Student: The target is damage-inducible protein DinI: MRIEICIAKEKMTKMPTGAVDALKEELTRRISKRYDDVEVIVKSASNDGLTILRAVDKESAQEFVQETLQNVWETADDWFIH

The starting antibody Fv has heavy (HC) and light (LC) chains, each numbered sequentially: VH: EVQLVESGGGLVQPGGSLRLSCAASGFILADYDIHWVRQAPGKGLEWVGWINVSAEFTDYADSVKGRFTISADTSKNTAYLQMNSLRAEDTAVYYCARVTVLSGYWGQGTLVTVSS VL: DIQMTQSPSSLSASVGDRVTITCRASQDIRKYLAWYQQKPGKAPKLLIYSATSLNSGVPSRFSGSGSGTDFTLTISSLQPEDFATYYCQQVGTPRLTFGQGTKVEIK

The predicted pose of the binder on its target:
């Protein structure tokens, strides 16, 4: 399963240094608890976005990934510094 | 062991160009924020710009925007600083650094002198 | 950009003195602050990350405190090898900014 996360260019300049790599690692860790062969790509774009590729159960995967991403953003101070 | 090694510094005339290299070892450069920071003789540290190859993102200080370009060759695990339209005020030691909220790894620096 | 104001610009102290250097950010940077030591002709060396955490191999006489906008580096008992310039660095945004530096001279 491949997960592509786009972050709006304006938001990229407001994130703490190293946040892209930290987000990629944390999402990979959480999503790998439920799915095999997880690849997370985080990159800049004109707008925020989420794309999921090579998922067997695309609707359930999309719901889980969206909830996980929301939770990771809401708890960034808990895992980003650790 | 994380290491960064800068090279390519030297003497160049105003209006000239120079390309600096930042060779990384012990990590995959493309997956990290790589910064260029400079220090004029006897002065403080000045941020120049950064790249994250995997994120497809670069940004620059206003003082160098339009003249300097940061790039990387992932097959060589190396970042580059292309400096064009050089001015006397660009004279400095140039460092590359891998910086996060938990760490800071710096190279030894390479001296760029812009003088007639 | 986030401005970092460091104080004092220089100081003279004796071996064994307690030295305090302050850094103020122009906006809230939480704990996203680092302290560096730089000796002449050398690259900056990380002392403190996340405002208060001692980097590996750094002597315990160095400590950091603060959060938000006001930060302090303390050297509890100054040693001859601590003669250097010190910089604070914000890492709350990727457009890194530094204090102007504090030169510590031994009397």
């Amino acid at each position: 399963m491949r997960i592509e996360i786009c972050i709006a260019k304006e938001k990229m300049t407001k994130m703490p240094t190293g946040a892209v790599d930290a987000l990629k690692e944390e999402l990979t860790r959480r999503i790998s608890k439920r799915y095999d062969d997880v690849e997370v790509i985080v990159k800049s774009a004109s707008n925020d976005g989420l794309t999921i590729l090579r998922a067997v159960d695309k609707e359930s995967a999309q719901e889980f990934v969206q909830e996980t991403l929301q939770n990771v953003w809401e708890t960034a101070d808990d895992w980003f510094i650790h | 062991e994380v290491q960064l090694v800068e090279s390519g510094g030297g003497l160049v005339q105003p209006g000239g160009s120079l390309r600096l290299s930042c060779a990384a070892s012990g990590f995959i450069l493309a997956d990290y924020d790589i910064h260029w920071v400079r220090q004029a003789p006897g002065k403080g540290l000045e941020w120049v710009g950064w790249i994250n190859v995997s994120a497809e993102f670069t940004d620059y200080a206003d003082s160098v925007k339009g003249r300097f370009t940061i790039s990387a060759d992932t097959s060589k695990n190396t970042a580059y600083l292309q400096m064009n339209s050089l001015r006397a005020e660009d004279t400095a030691v140039y460092y590359c650094a891998r910086v996060t909220v938990l760490s800071g790894y710096w190279g030894q620096g390479t001296l760029v002198t812009v003088s007639s | 950009d986030i401005q970092m104001t460091q104080s004092p610009s220089s100081l003279s102290a004796s071996v064994g003195d307690r030295v305090t250097i302050t850094c103020r950010a122009s906006q809230d940077i939480r704990k996203y602050l680092a302290w560096y030591q730089q000796k002449p002709g050398k690259a900056p060396k990380l002392l403190i990350y996340s405002a208060t955490s001692l980097n590996s191999g750094v002597p315990s006489r160095f400590s950091g405190s603060g959060s938000g906008t006001d930060f302090t580096l303390t050297i509890s008992s100054l040693q001859p090898e601590d003669f250097a310039t010190y910089y604070c660095q914000q890492v709350g945004t990727p457009r890194l900014t530094f204090g102007q530096g504090t030169k510590v001279e031994i009397k």

Tutor: All structures and binding outcomes here are computed predictions, not measurements.

Student: The first trial is HC Asn52Ser with LC Arg30Ile/Pro94Gln. On the target, the old residues respectively graze Val20, form a salt bridge with Asp77 and rest on Thr13. How does this stack up against the start?

Tutor: Far behind in predicted binding. No reliable pose emerges, so the lost salt bridge is only a suspect. The start remains the working design.

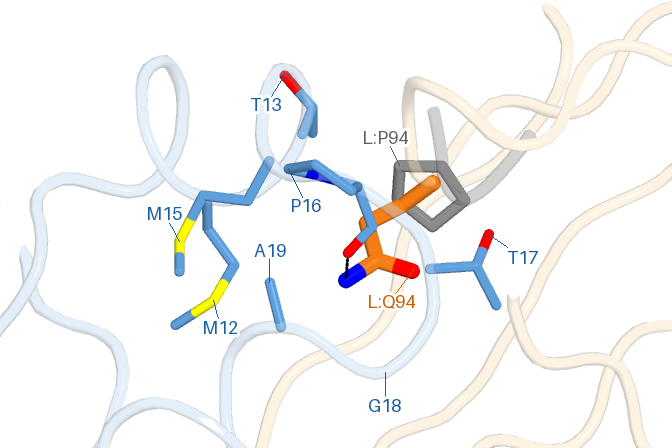
LC Pro94Gln near target Met12, Thr13 and Met15, with the old side chain gray, the new orange and the target blue. Dashes in these pictures mark polar contacts in a single prediction; the discussion ignores those that don't recur across predictions.

Student: HC Phe57 lies against target Lys9, Met12, Thr13 and Ser44, and HC Val99 against Thr17. Does HC Phe57Ser/Val99Leu bind more tightly?

Tutor: No, it is predicted to bind far less tightly. Its placement is uncertain, but serine probably cannot cover the patch that the ring does.

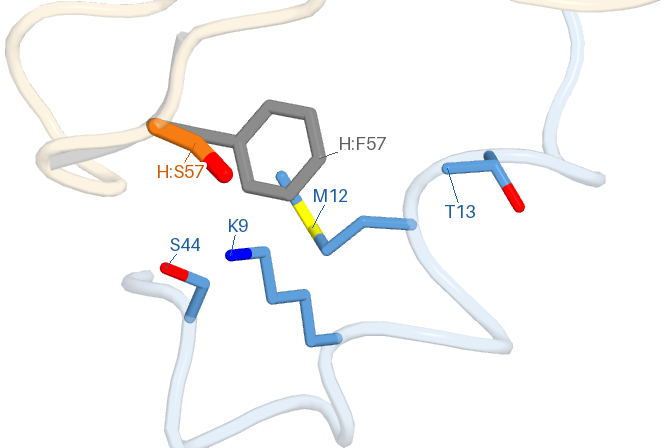
HC Phe57Ser, overlaid on the earlier pose, with target Lys9, Met12, Thr13 and Ser44.

Student: LC Ser50 brushes target Ile81, and LC Leu96 sits against Thr17. Is LC Ser50Asp/Leu96Thr worse?

Tutor: Yes, much worse in the prediction, with no dependable pose. A charge beside isoleucine or a shorter side chain at Thr17 could each be costly.

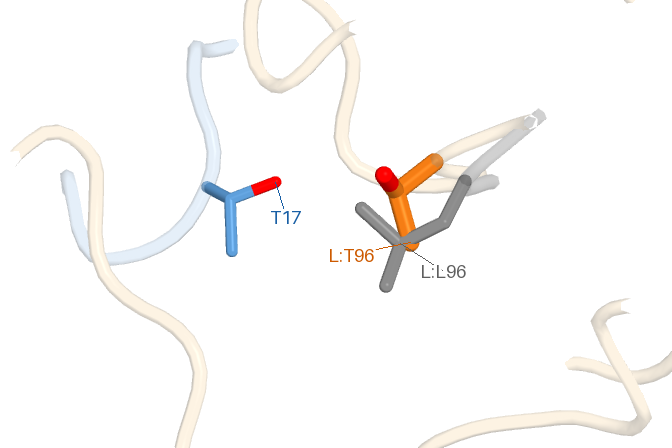
LC Leu96Thr, overlaid on the earlier pose, with target Thr17.

Student: HC Asp31 forms a salt bridge with target Lys24, and LC Pro94 rests on Thr13. Rank HC Asp31His with LC Pro94Gly against the working design.

Tutor: The variant is predicted to be stronger and becomes the working design. HC His31 only skims target Asp21 and Lys24, but LC Gly94 makes a backbone-to-backbone hydrogen bond with target Met15. Glycine offers flexibility and an amide hydrogen that proline lacks, which may explain the gain, though neither replacement is tested alone. Target Thr17 also trades two LC hydrogen bonds for bonds with HC Asp33 and His35.

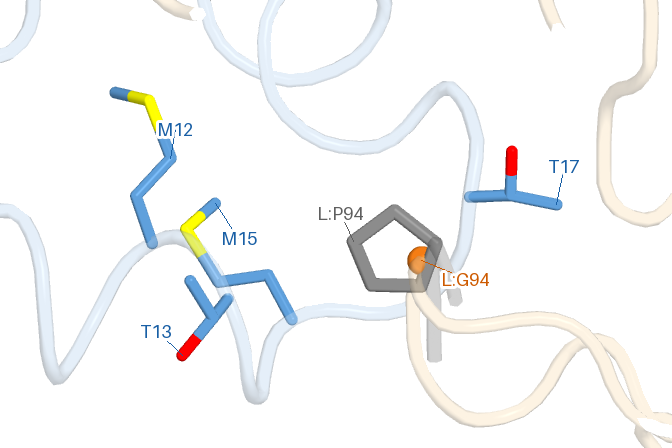
LC Pro94Gly with target Met12, Thr13, Met15 and Thr17.

Student: Give me a call on HC Tyr32Lys/Asp59Glu/Leu102Lys: keep, cut or indifferent? The old residues just reach target Asp21, Thr13 and Phe80, respectively.

Tutor: Keep; predicted binding improves, and all three carry forward. HC Lys32 forms salt bridges with target Asp21 and Glu25, and the longer HC Glu59 settles against Thr13. HC Lys102 lies along target Ile81 and His82, hydrogen-bonding to the His82 backbone. Complementary charge and extra reach plausibly both contribute.

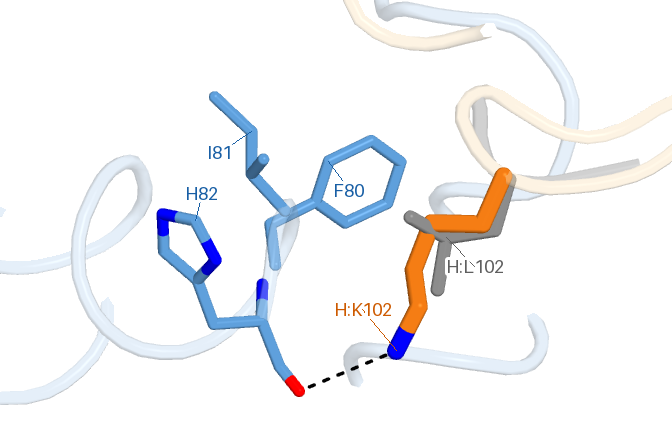
HC Leu102Lys with target Phe80, Ile81 and His82.

Student: HC Ala55 touches target Val20 and bonds through its backbone to Ser44, HC Val99's backbone bonds to Thr17, and HC Lys102 holds Ile81 and His82. How does HC Ala55Tyr/Val99Gln/Lys102His compare?

Tutor: It is predicted to fall far behind. HC Tyr55 adds contacts with target Met12 and Lys43, HC Gln99 keeps the backbone bond, and HC His102 bonds to the Phe80 and Ile81 backbones instead of His82. LC Tyr32 loses its bond to target Asp77, so the added bulk may unsettle the wider fit.

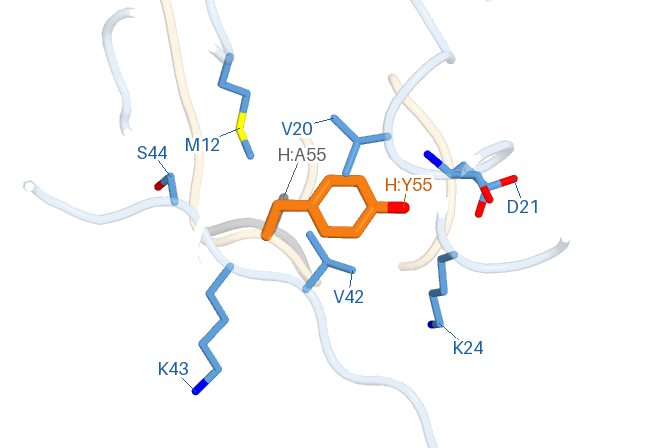
HC Ala55Tyr with target Met12, Val20, Lys43 and Ser44.

Student: HC Asp33 hydrogen-bonds to the target's Gly18 backbone, and HC Glu56's backbone to Ser44. Does HC Asp33Ser/Glu56Gln bind more tightly?

Tutor: No, modelled binding is far weaker. There is no trustworthy pose, but serine may be too short to reach Gly18, and both replacements remove a negative charge.

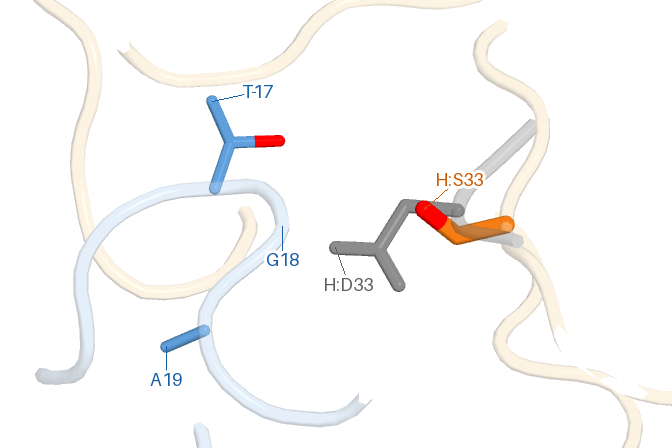
HC Asp33Ser, overlaid on the earlier pose, with target Thr17, Gly18 and Ala19.

Student: Is HC Glu56Lys with LC Ser50Asp worse? The glutamate has that backbone bond to target Ser44, and the serine brushes Ile81.

Tutor: Yes, far worse by prediction. HC Lys56 keeps the bond and LC Asp50 presses against target Ile81, while HC Lys102 loses its bond to His82. Lysine near target Lys43 may be repelled, and aspartate is probably a poor partner for a hydrophobic side chain.

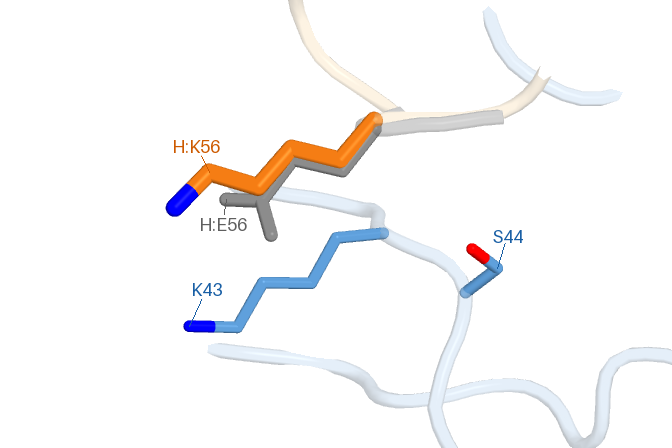
HC Glu56Lys with target Lys43 and Ser44.

Student: Rank HC Asp33Glu/Ser54Asn with LC Tyr32Phe. HC Asp33 bonds to target Gly18, and HC Ser54 skims Val42 and Lys43. LC Tyr32 covers target Pro16, Phe80 and Ile81 and hydrogen-bonds to Asp77.

Tutor: The working design is expected to bind far more strongly, and the variant finds no convincing pose. Conservative replacements may still break precise bonds: phenylalanine lacks the hydroxyl for Asp77, and glutamate carries its charge farther out.

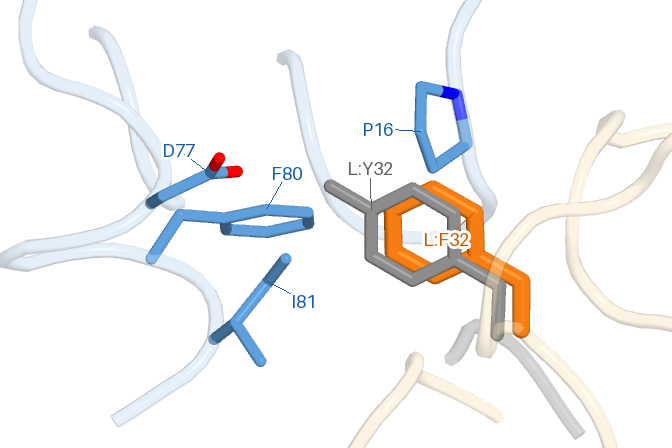
LC Tyr32Phe with target Pro16, Asp77, Phe80 and Ile81.

Student: LC Ser50 grazes target Ile81, and LC Thr93 leans on Lys14. Keep or cut LC Ser50Lys/Thr93Ser?

Tutor: Cut; computed binding worsens. LC Lys50 finds no lasting partner, and LC Ser93 swaps the Lys14 contact for a bond to the target's Thr13 backbone. Thr13 gains other partners but loses HC Phe57, so the new contacts may not repay the lost packing.

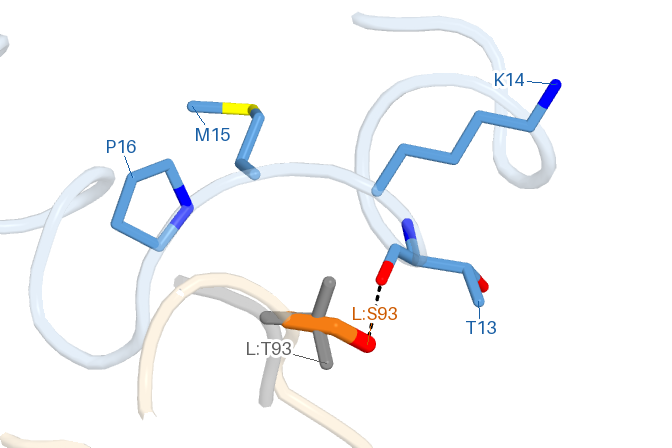
LC Thr93Ser with target Thr13, Lys14, Met15 and Pro16.

Student: How does HC Phe57His with LC Gly92Pro stack up? The ring covers the target's Met12 patch, and the glycine lightly touches Lys14, Met15 and Pro16.

Tutor: Far behind, as modelled, with its position unresolved. Histidine may be too polar for that patch, or proline may distort the LC loop beside target Thr17.

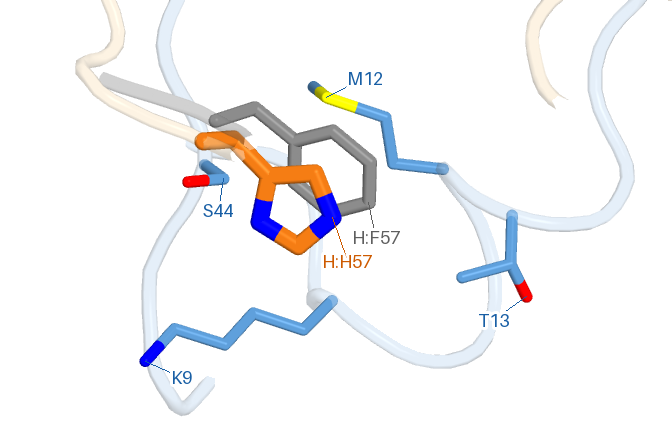
HC Phe57His, overlaid on the earlier pose, with target Lys9, Met12, Thr13 and Ser44.

Student: HC Phe57Leu/Val99Phe replaces that same ring and the valine whose backbone bonds to target Thr17. Is binding tighter?

Tutor: No, it is predicted to be much looser. HC Leu57 retains the ring's partners, but HC Phe99 hardly meets target Thr17 and Gly18. Thr17 gains LC backbone bonds yet loses its bonds to HC positions 99 and 35 and its packing with LC Val91. A large ring probably fits badly there, though leucine may share the blame.

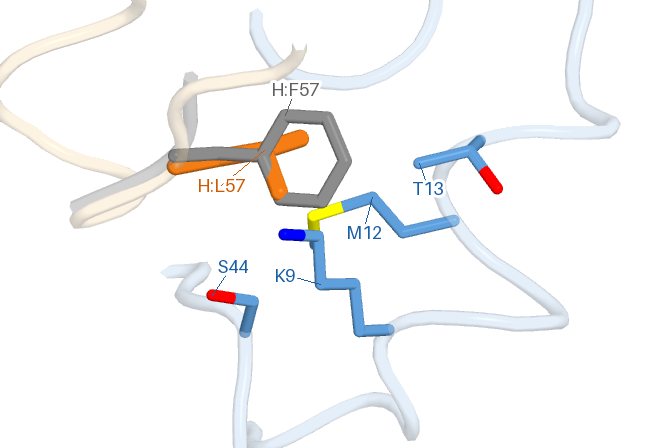
HC Phe57Leu with target Lys9, Met12, Thr13 and Ser44.

Student: Is HC Phe57Tyr/Lys102Tyr worse? The old residues hold the target's Met12 patch and its terminal Ile81 and His82.

Tutor: Yes, predicted binding is worse. HC Tyr57 keeps target Met12 and Ser44 but loses Lys9 and Thr13, while HC Tyr102 merely brushes Phe80 and Ile81. Thinner contact at both sites likely outweighs a new bond from HC Glu59 to target Thr13.

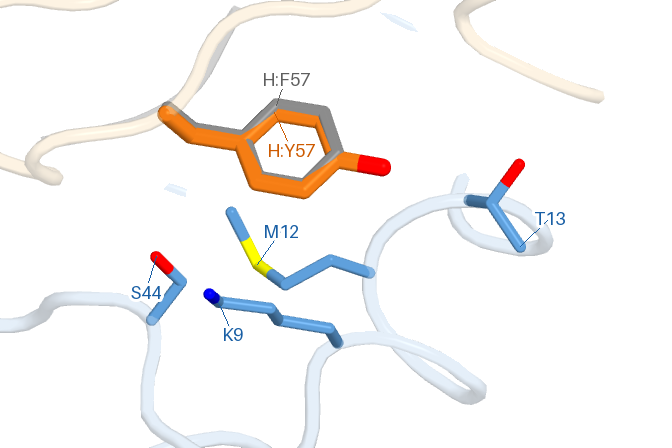
HC Phe57Tyr with target Lys9, Met12, Thr13 and Ser44.

Student: Rank HC Ala55Phe/Lys102Arg with LC Ser50Ile. The alanine meets target Val20 and Ser44, the lysine holds Ile81 and His82, and the serine grazes Ile81.

Tutor: The prediction favors the working design by a wide margin. Without a reliable pose, contacts cannot explain it, although crowding would fit both trials with a ring at HC position 55.

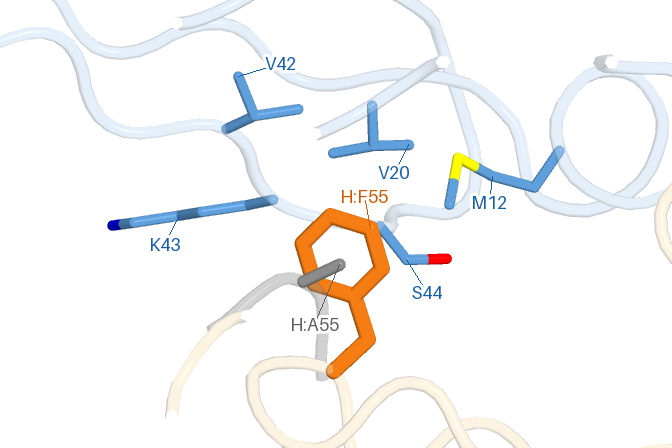
HC Ala55Phe with target Met12, Val20, Lys43 and Ser44.

Student: What is your call on HC Asp33Tyr with LC Gly94Tyr? The old residues bond to the target backbone at Gly18 and Met15.

Tutor: Cut; expected binding drops sharply. The antibody adopts a different pose, with HC Tyr33 at target Asp36 and LC Tyr94 at target Arg54 and Val56. The original site probably cannot accommodate both rings.

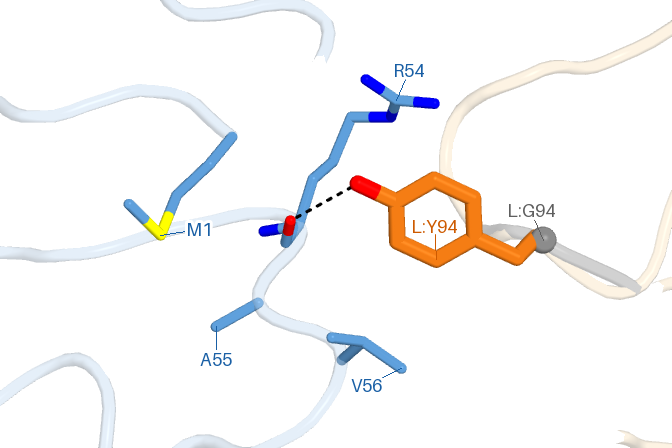
LC Gly94Tyr, with the old binder overlaid on the new pose, near target Arg54, Ala55 and Val56.

Student: HC His31 skims target Asp21 and Lys24, and HC Ser54 skims Val42 and Lys43. How does HC His31Asp/Ser54His stack up?

Tutor: Ahead in predicted binding, so both replacements stay. HC Asp31 restores the salt bridge with target Lys24, HC His54 still makes only glancing contact, and HC Val99 now nestles against target Thr17. The salt bridge is a plausible reason, but the two effects are not separated.

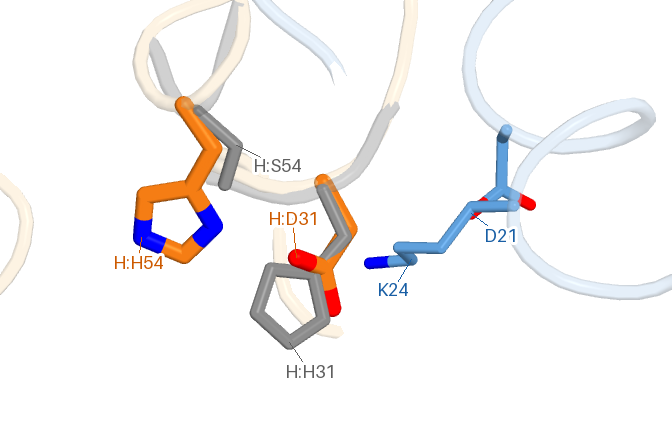
HC His31Asp/Ser54His with target Asp21 and Lys24.

Student: Which design is best overall?

Tutor: That one, carrying HC Tyr32Lys/Ser54His/Asp59Glu/Leu102Lys and LC Pro94Gly. It is predicted to bind far better than the start, with a confidently modelled interface: VH: EVQLVESGGGLVQPGGSLRLSCAASGFILADKDIHWVRQAPGKGLEWVGWINVHAEFTEYADSVKGRFTISADTSKNTAYLQMNSLRAEDTAVYYCARVTVKSGYWGQGTLVTVSS VL: DIQMTQSPSSLSASVGDRVTITCRASQDIRKYLAWYQQKPGKAPKLLIYSATSLNSGVPSRFSGSGSGTDFTLTISSLQPEDFATYYCQQVGTGRLTFGQGTKVEIK

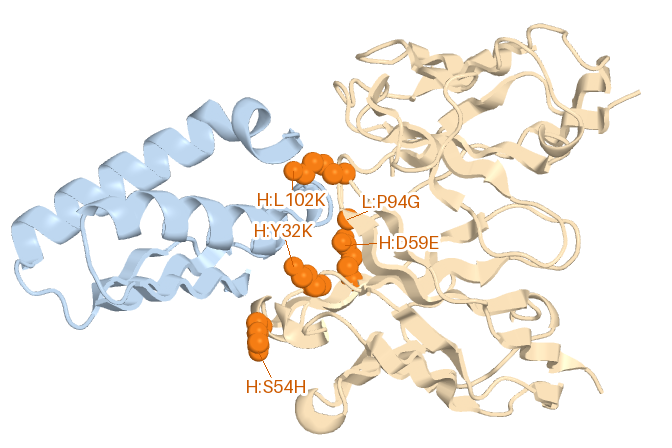
The final complex, with the target pale blue, the binder pale orange and side chains that differ from the start as orange spheres.

Student: What does this target want from a binder?

Tutor: The predictions favor a close fit around the target loop from Met15 to Gly18: hydrogen bonds from HC Asp33 and His35, aliphatic packing from HC Val99 and LC Val91 and Leu96, and a backbone bond from LC Gly94. They favor opposite charges, with HC Asp31 facing target Lys24, HC Lys32 facing Asp21 and LC Arg30 facing Asp77.

HC Phe57 suits the target's Met12 patch, and small HC Ala55 fits by Val20 and Ser44. The target's C-terminal end is held by hydrophobic HC Val101, long HC Lys102 and the ring and hydroxyl of LC Tyr32.

The predictions disfavor designs that enlarge HC positions 55 or 99, replace HC Asp33, Glu56 or Phe57, or put charge or bulk at LC position 50. Every trial combines replacements, so these preferences for individual positions remain inferences.